# Shaping a minibinder for archaeal IF-5A

A surface that mixes charged and nonpolar side chains across strands and loops poses a chemical problem: a binder must cover the greasy parts while compensating any polar groups it takes out of water. Such a site lies on our target, the archaeal translation initiation factor IF-5A.

Target sequence: MAEQIEAKHVKKGNYIMVEGNPSIANSNDISRPGKHGHAKCRITATGLIDNKKRVLIAPGELKIDTINIDKRSGQIVSIGDKIIQLMDIATYEMVDTIKAEDFKGDLSEGTNVEYWVMNDKKVIKANAKEK

Starting design, a helical minibinder of 66 residues: MSDAQFDAFMRRKSRTDPALLRFLETMYYNYLREQERQGNGGDDNPDARRARRYLAIVRRHLRAMA

Here is the predicted structure of the unmutated complex.
């Protein structure tokens, strides 16, 4: 069961799910029109995989799913059209991943990368530096 | 899904805090009017599409309360 946070409690840097897209919150502008009313939240977020900006307008009491992120290291074994196969450096398990849209590093076989496990998604986010 | 979670939220609030539903109708309606004025109200704006779906859900619950 996914953990949840009320919209009014989302802060910059929180990891949240927006329409099935793992995202990081950039801002949360909260207002209470009429002073006696309910909170309105305007949350902006960036997709962690697709790098797209999203704006979620929500009442403050709406529960939003959060995500757990496990950051791991892997070595690239093969590069397919959409799937990049890694070997996890700590466990030696073979892992199928995809590349984040904002990734700009080297994907050559044998290269070390940082990949994130976000619920059921595994995404290469950065090269691992060793020099 | 997010729509299903929102629908369940509206169902609960229609029983416990119906004023919230009227507030949300106004909030989503005003947001959508502003998006249309700025040229961002089309189907290519997923934020506007989501708000439209949520507004429809709110209105369905409001009608059921009448």
């Amino acid at each position: 069961m996914a953990e949840q946070i009320e919209a009014k409690h989302v802060k910059k840097g929180n990891y949240i799910m927006v329409e099935g897209n793992p995202s990081i919150a950039n801002s949360n502008d909260i207002s209470r029109p009429g002073k006696h009313g309910h909170a309105k939240c305007r949350i902006t977020a960036t997709g962690l995989i697709d790098n797209k900006k999203r704006v979620l307008i929500a009442p403050g009491e709406l529960k939003i799913d959060t995500i757990n992120i496990d950051k791991r290291s892997g070595q690239i074994v093969s590069i397919g059209d959409k799937i990049i196969q890694l070997m996890d450096i700590a466990t030696y398990e073979m892992v199928d991943t995809i590349k984040a849209e904002d990734f700009k590093g080297d994907l050559s076989e044998g290269t070390n990368v940082e990949y994130w496990v976000m619920n059921d998604k595994k995404v290469i986010k950065a090269n691992a530096k060793e020099k | 899904m997010s729509d299903a979670q929102f629908d369940a939220f509206m169902r609960r609030k229609s029983r416990t805090d119906p004023a919230l539903l009227r507030f949300l109708e106004t909030m989503y309606y005003n947001y959508l009017r502003e998006q249309e004025r700025q040229g961002n109200g089309g189907d290519d704006n997923p934020d506007a599409r989501r708000a439209r779906r949520y507004l429809a859900i709110v209105r369905r619950h409001l009608r059921a309360m009448a």

All structures and binding changes described here are computed predictions, not experimental observations. Each candidate is made from, and compared with, the parent sequence, meaning the best design so far. The starting design has no reliable pose on the target.

## R50F

Would the R50F candidate outcompete the parent sequence for the target?

Result: No, it is predicted to lose. An aromatic ring replaces a positive charge in binder helix 3. Neither version has a dependable pose, so contacts cannot explain the loss.

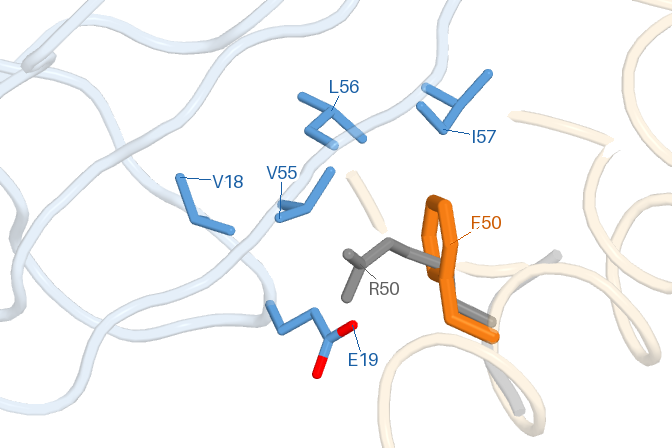
R50F with target V18, E19, V55, L56 and I57; close-ups show the old side chain in gray, the new one in orange and target residues in blue. Throughout, dashed lines are the polar contacts of just the one model drawn; the text goes by what most predictions agree on, which may be fewer bonds.

## Q5S and D47Q

Do Q5S and D47Q weaken the interaction between binder and target?

Result: Yes, the modelled interaction weakens. The binder gets a shorter polar side chain in helix 1 and loses a negative charge in helix 3. Its placement remains uncertain, as does the cause.

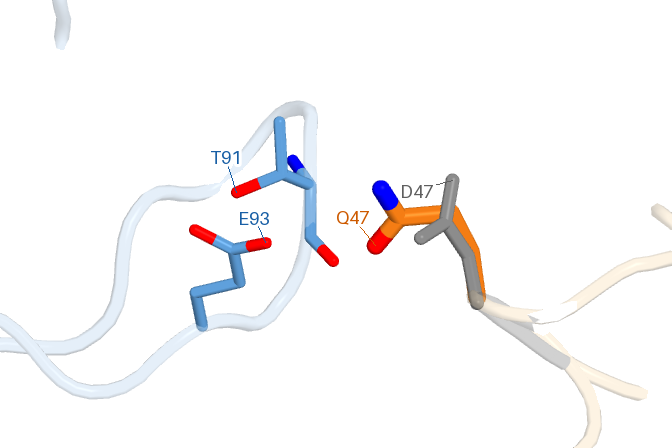
D47Q with target T91 and E93, the old binder laid onto the new pose.

## D47Y

Is D47Y something I'd regret ordering, binding-wise?

Result: Probably; predicted binding gets worse. This time binder position 47 changes alone, from a small acid to a large aromatic residue. The loss belongs to that mutation, though no trustworthy contacts account for it.

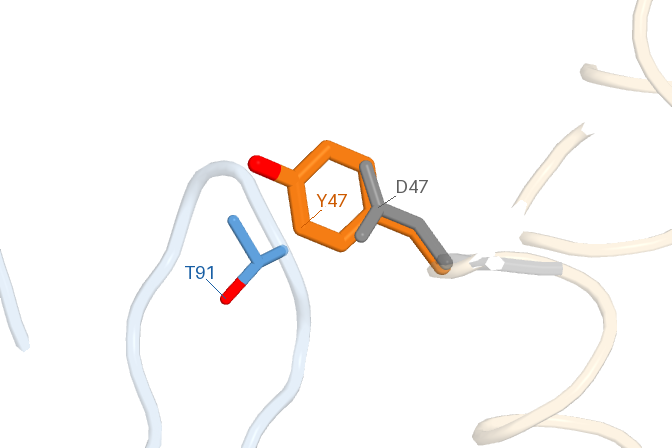
D47Y with target T91, the old binder laid onto the new pose.

## L24Q and D47Y

Would the candidate with L24Q and D47Y outcompete the parent sequence?

Result: No, it is expected to lose. Replacing a leucine in binder helix 2 with polar glutamine fails to rescue the tyrosine mutation, and no clear pose emerges.

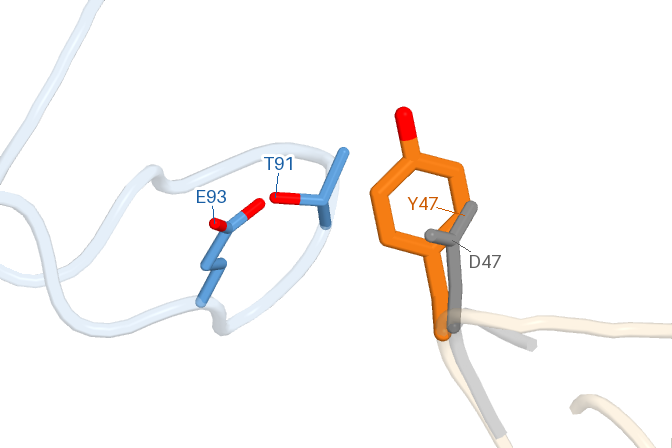
D47Y with target T91 and E93, the old binder laid onto the new pose.

## F9Y and D47K

Do F9Y and D47K weaken the interaction?

Result: Yes, they are predicted to weaken it. The binder gains a hydroxyl in helix 1 and reverses a charge in helix 3. Their separate effects are unknown.

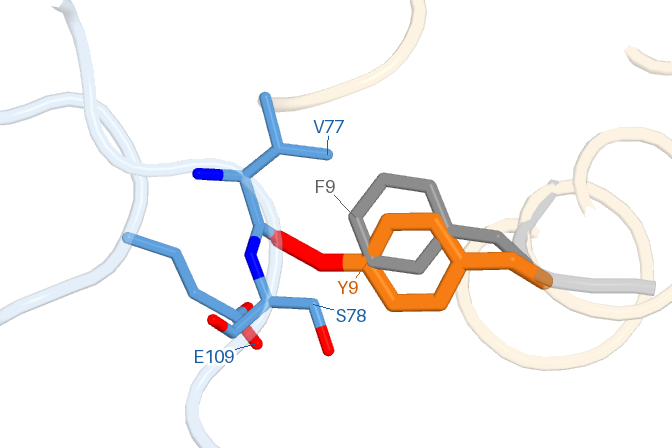
F9Y with target V77, S78 and E109, the old binder laid onto the new pose.

## F9L and R53Y

Would I regret ordering F9L with R53Y?

Result: Probably; computed binding declines. Binder helix 1 loses an aromatic ring, while helix 3 gains one in place of a positive charge. There is no settled interface to interpret.

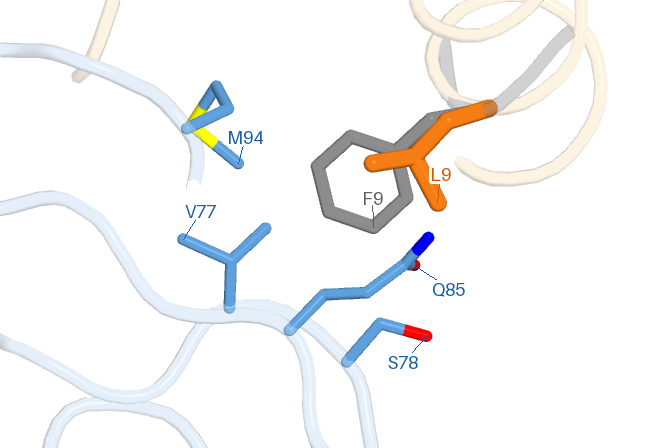
F9L with target V77, S78, Q85 and M94, the old binder laid onto the new pose.

## F9Y and R53K

Would the candidate with F9Y and R53K outcompete the parent sequence?

Result: No, the prediction favors the parent. Both mutations are conservative, keeping the ring at binder position 9 and the charge at 53, but chemical similarity does not guarantee an equal outcome.

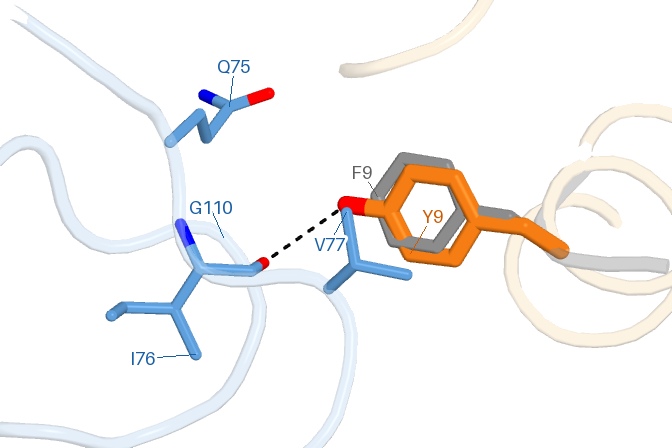
F9Y with target Q75, I76, V77 and G110, the old binder laid onto the new pose.

## L20K and L24Q

Do L20K and L24Q weaken the interaction?

Result: Yes, the computed interaction is weaker. Two leucines a turn apart in binder helix 2 give way to charged and polar residues. This may erase a useful nonpolar patch, although the pose is too uncertain to tell.

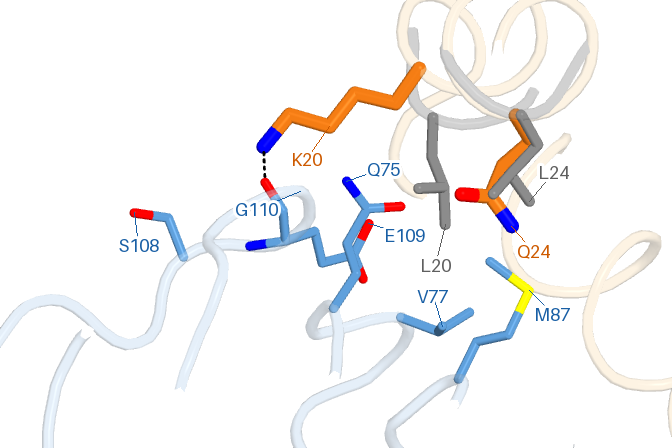
L20K and L24Q with target Q75, V77, M87, S108, E109 and G110, the old binder laid onto the new pose.

## F23L and R50K

Are F23L and R50K mutations I'd regret ordering?

Result: Probably; binding is expected to suffer. Binder position 23 in helix 2 stays nonpolar and position 50 in helix 3 stays positive, but both side chains shrink. No reliable contacts show which matters.

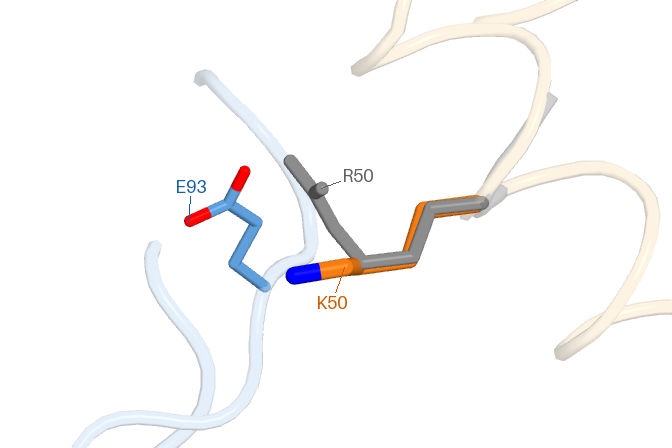
R50K with target E93, the old binder laid onto the new pose.

## L20Y and D47H

Would the candidate with L20Y and D47H beat the parent sequence to the target?

Result: No, it is predicted to fall behind. Rings with polar groups replace a leucine in binder helix 2 and an aspartate in helix 3, and the binder's placement stays unresolved.

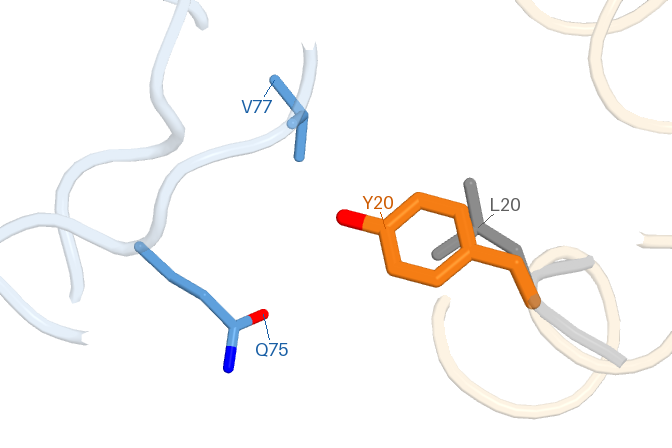
L20Y with target Q75 and V77, the old binder laid onto the new pose.

## F9N and L24F

Do F9N and L24F weaken the interaction?

Result: No, the predicted interaction is essentially unaffected. Binder helix 1 trades a ring for a small amide, and helix 2 gains a ring. The mutations could be neutral or could cancel out. The tie leaves the parent sequence in place.

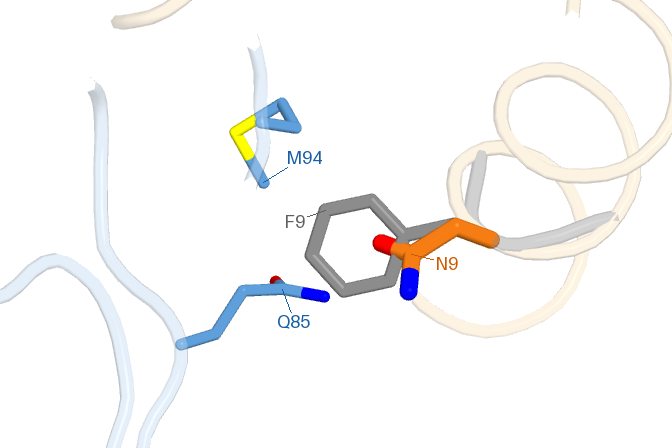
F9N with target Q85 and M94, the old binder laid onto the new pose.

## R50H

Is R50H something I'd regret ordering?

Result: Probably; modelled binding worsens. Histidine is shorter than arginine and mostly uncharged at neutral pH. Together with R50F, this suggests that arginine's reach or charge is useful in binder helix 3, though no dependable pose supports the idea here.

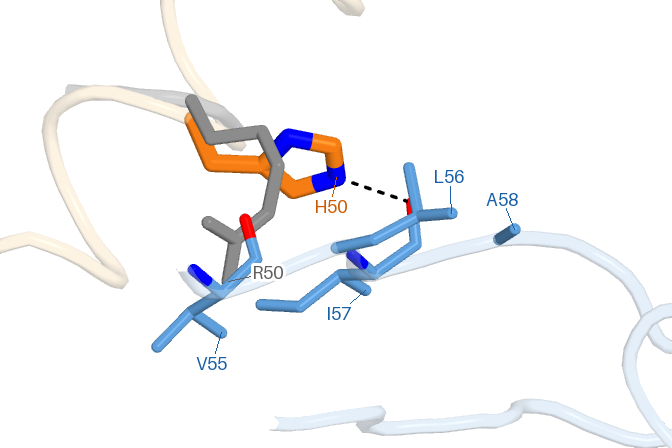
R50H with target V55, L56, I57 and A58, the old binder laid onto the new pose.

## L24R and Y31L

Would the candidate with L24R and Y31L outcompete the parent sequence?

Result: No, it is expected to lose. Binder helix 2 gains a positive charge and gives up an aromatic ring. With the pose undetermined, the loss goes unexplained.

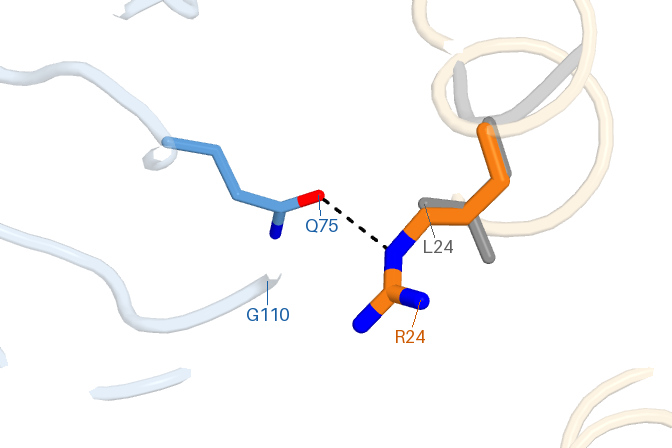
L24R with target Q75 and G110, the old binder laid onto the new pose.

## D17E and R53K

Do D17E and R53K weaken the interaction?

Result: Yes, according to the prediction. An acid in a binder loop lengthens, and lysine replaces arginine in helix 3. Both charges are preserved, so side-chain geometry may be responsible, but no firm contacts confirm this.

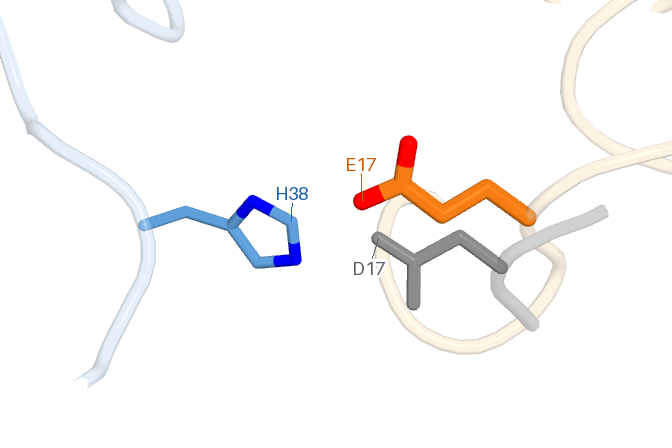
D17E with target H38.

## M27D and D47N

Would I regret ordering M27D with D47N?

Result: No, predicted binding improves, and the binder now has a well-defined pose. In helix 2, binder D27 lies against target K40 and forms a salt bridge with it, a charge pairing that methionine cannot offer. In helix 3, binder N47 hydrogen-bonds to the backbone of target K53 and V55 and rests against target R54 and V55.

Asparagine can donate hydrogen bonds as well as accept them, which may suit an exposed strand backbone better than aspartate does. However, the parent has no reliable contacts to compare, and neither mutation is tested alone, so the credit belongs to the pair. Both are carried forward into the new parent sequence.

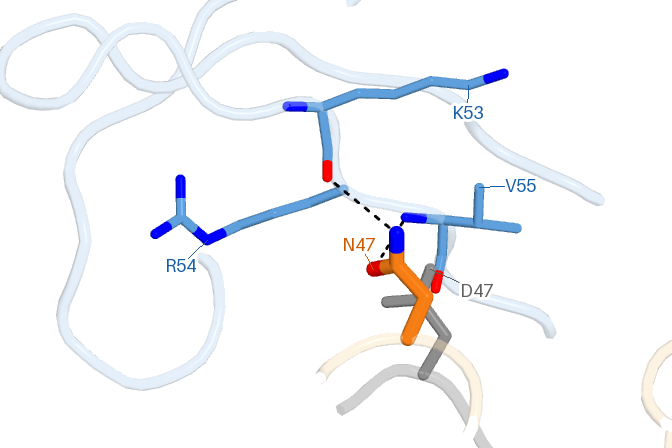
D47N with target K53, R54 and V55.

## M10K

Would the M10K candidate outcompete the parent sequence?

Result: No, it is predicted to lose by a wide margin. Binder M10, in helix 1, only grazes target P59, yet with lysine there the pose is no longer reliable. So slight a contact hardly explains so large a loss. A charge may be costly beside the nonpolar proline ring, or methionine may support the binder's own fold. M10 stays.

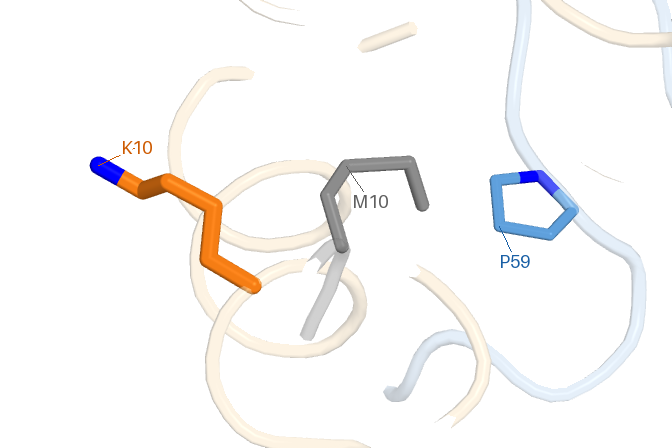
M10K with target P59, the variant laid onto the earlier design's pose.

## M1I and Y28F

Do M1I and Y28F weaken the interaction?

Result: Yes, the modelled interaction weakens greatly, and the pose becomes uncertain. In the parent, M1 at the binder's N terminus lies against target L62. Binder Y28, in helix 2, presses against target I57 and hydrogen-bonds to its backbone.

Phenylalanine keeps the ring but lacks the hydroxyl, making a lost hydrogen bond a plausible cause. Branched isoleucine could also fit less well than flexible methionine, and this candidate cannot separate the two explanations. Neither mutation is kept.

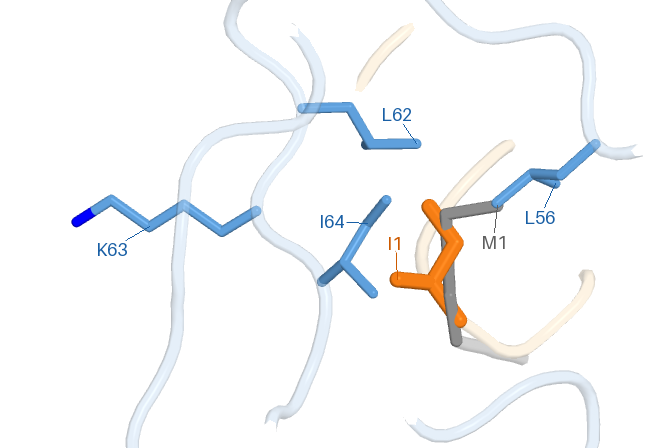
M1I with target L56, L62, K63 and I64, the variant laid onto the earlier design's pose.

## K13L

Is K13L something I'd regret ordering, binding-wise?

Result: No, it greatly improves predicted binding. Binder K13, in helix 1, forms a salt bridge with target E61. Leucine gives that up and only brushes target P59.

Other contacts shift as well. Binder M10 now settles against target P59, while binder L20 leaves P59 for target P33 and K40. Binder D17 loses its hydrogen bond to target H38. One reading is that a nonpolar residue at position 13 allows better packing nearby, outweighing polar bonds that must compete with water. K13L joins M27D and D47N in the parent sequence.

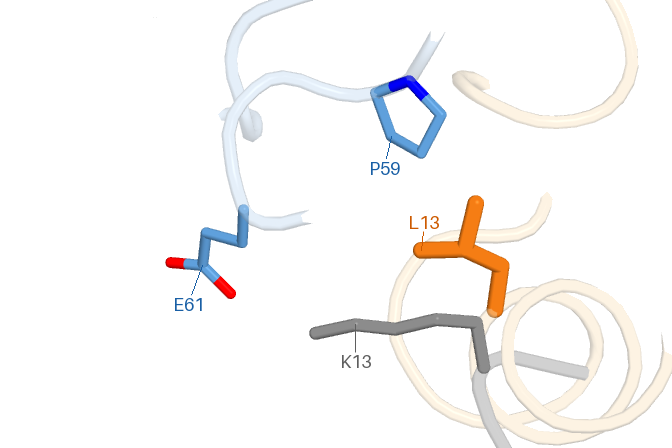
K13L with target P59 and E61.

## Y31L

Would the Y31L candidate outcompete the parent sequence?

Result: No, it is expected to lose heavily. Binder Y31, in helix 2, spans target R42, V55 and I57. Leucine keeps the nonpolar partners but no longer reaches R42.

New contacts appear elsewhere, with binder L13 meeting target H38, binder L24 meeting target K40 and binder D27 meeting target I57, but they do not make up the difference. Tyrosine's broad, flat ring probably covers this mixed patch in a way that leucine cannot. Y31 stays.

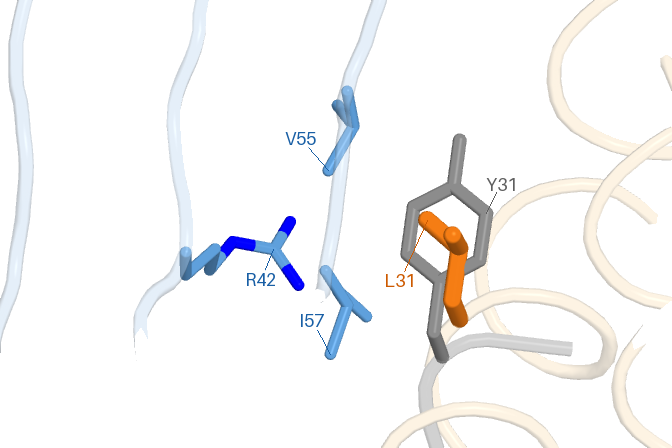
Y31L with target R42, V55 and I57.

## The final design: K13L, M27D and D47N

The best design overall carries these three mutations. It has a well-defined modelled interface and is predicted to bind far better than the starting design.

Final sequence: MSDAQFDAFMRRLSRTDPALLRFLETDYYNYLREQERQGNGGDDNPNARRARRYLAIVRRHLRAMA

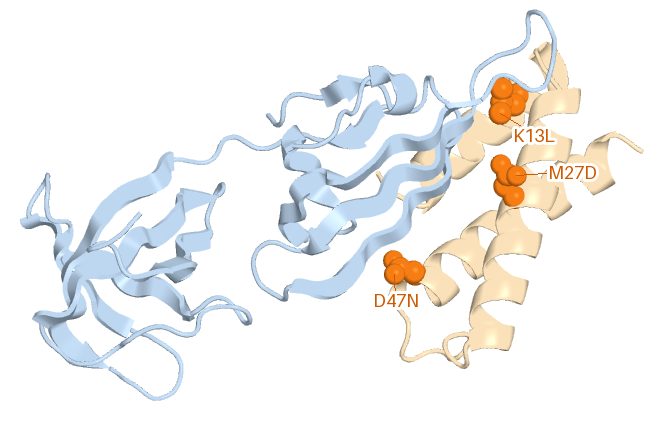
The final complex, with the target in pale blue, the binder in pale orange and the side chains changed by K13L, M27D and D47N as orange spheres.

## What this target wants from a binder

The predictions favor nonpolar side chains around target P59, supplied by binder F9, M10, L24 and, more lightly, L13. Leucine does far better than lysine at position 13, as methionine does at 10. The packing extends through binder M1 and F9 to target L62, and through binder L20 and F23 to target P33 and K40.

Along the target strand containing V55 and I57, the favored design combines aromatic coverage with backbone hydrogen bonds. Binder Y31 covers both residues and reaches target R42, while binder Y28 and N47 bond to the strand's backbone.

Complementary charges complete the modelled interface: binder D27 pairs with target K40, binder E34 with target R42, and binder R50 and R53 with target E19. The evidence varies, since D27 and N47 are supported only as a pair, E34 is never mutated, and the arginines are changed only in designs without a reliable pose.

The predictions argue against lysine at binder position 10 or 13, shrinking Y31 to leucine, and combining M1I with Y28F. They also favor judging a salt bridge by its surroundings, because the design that gives up the one to target E61 is expected to bind far better.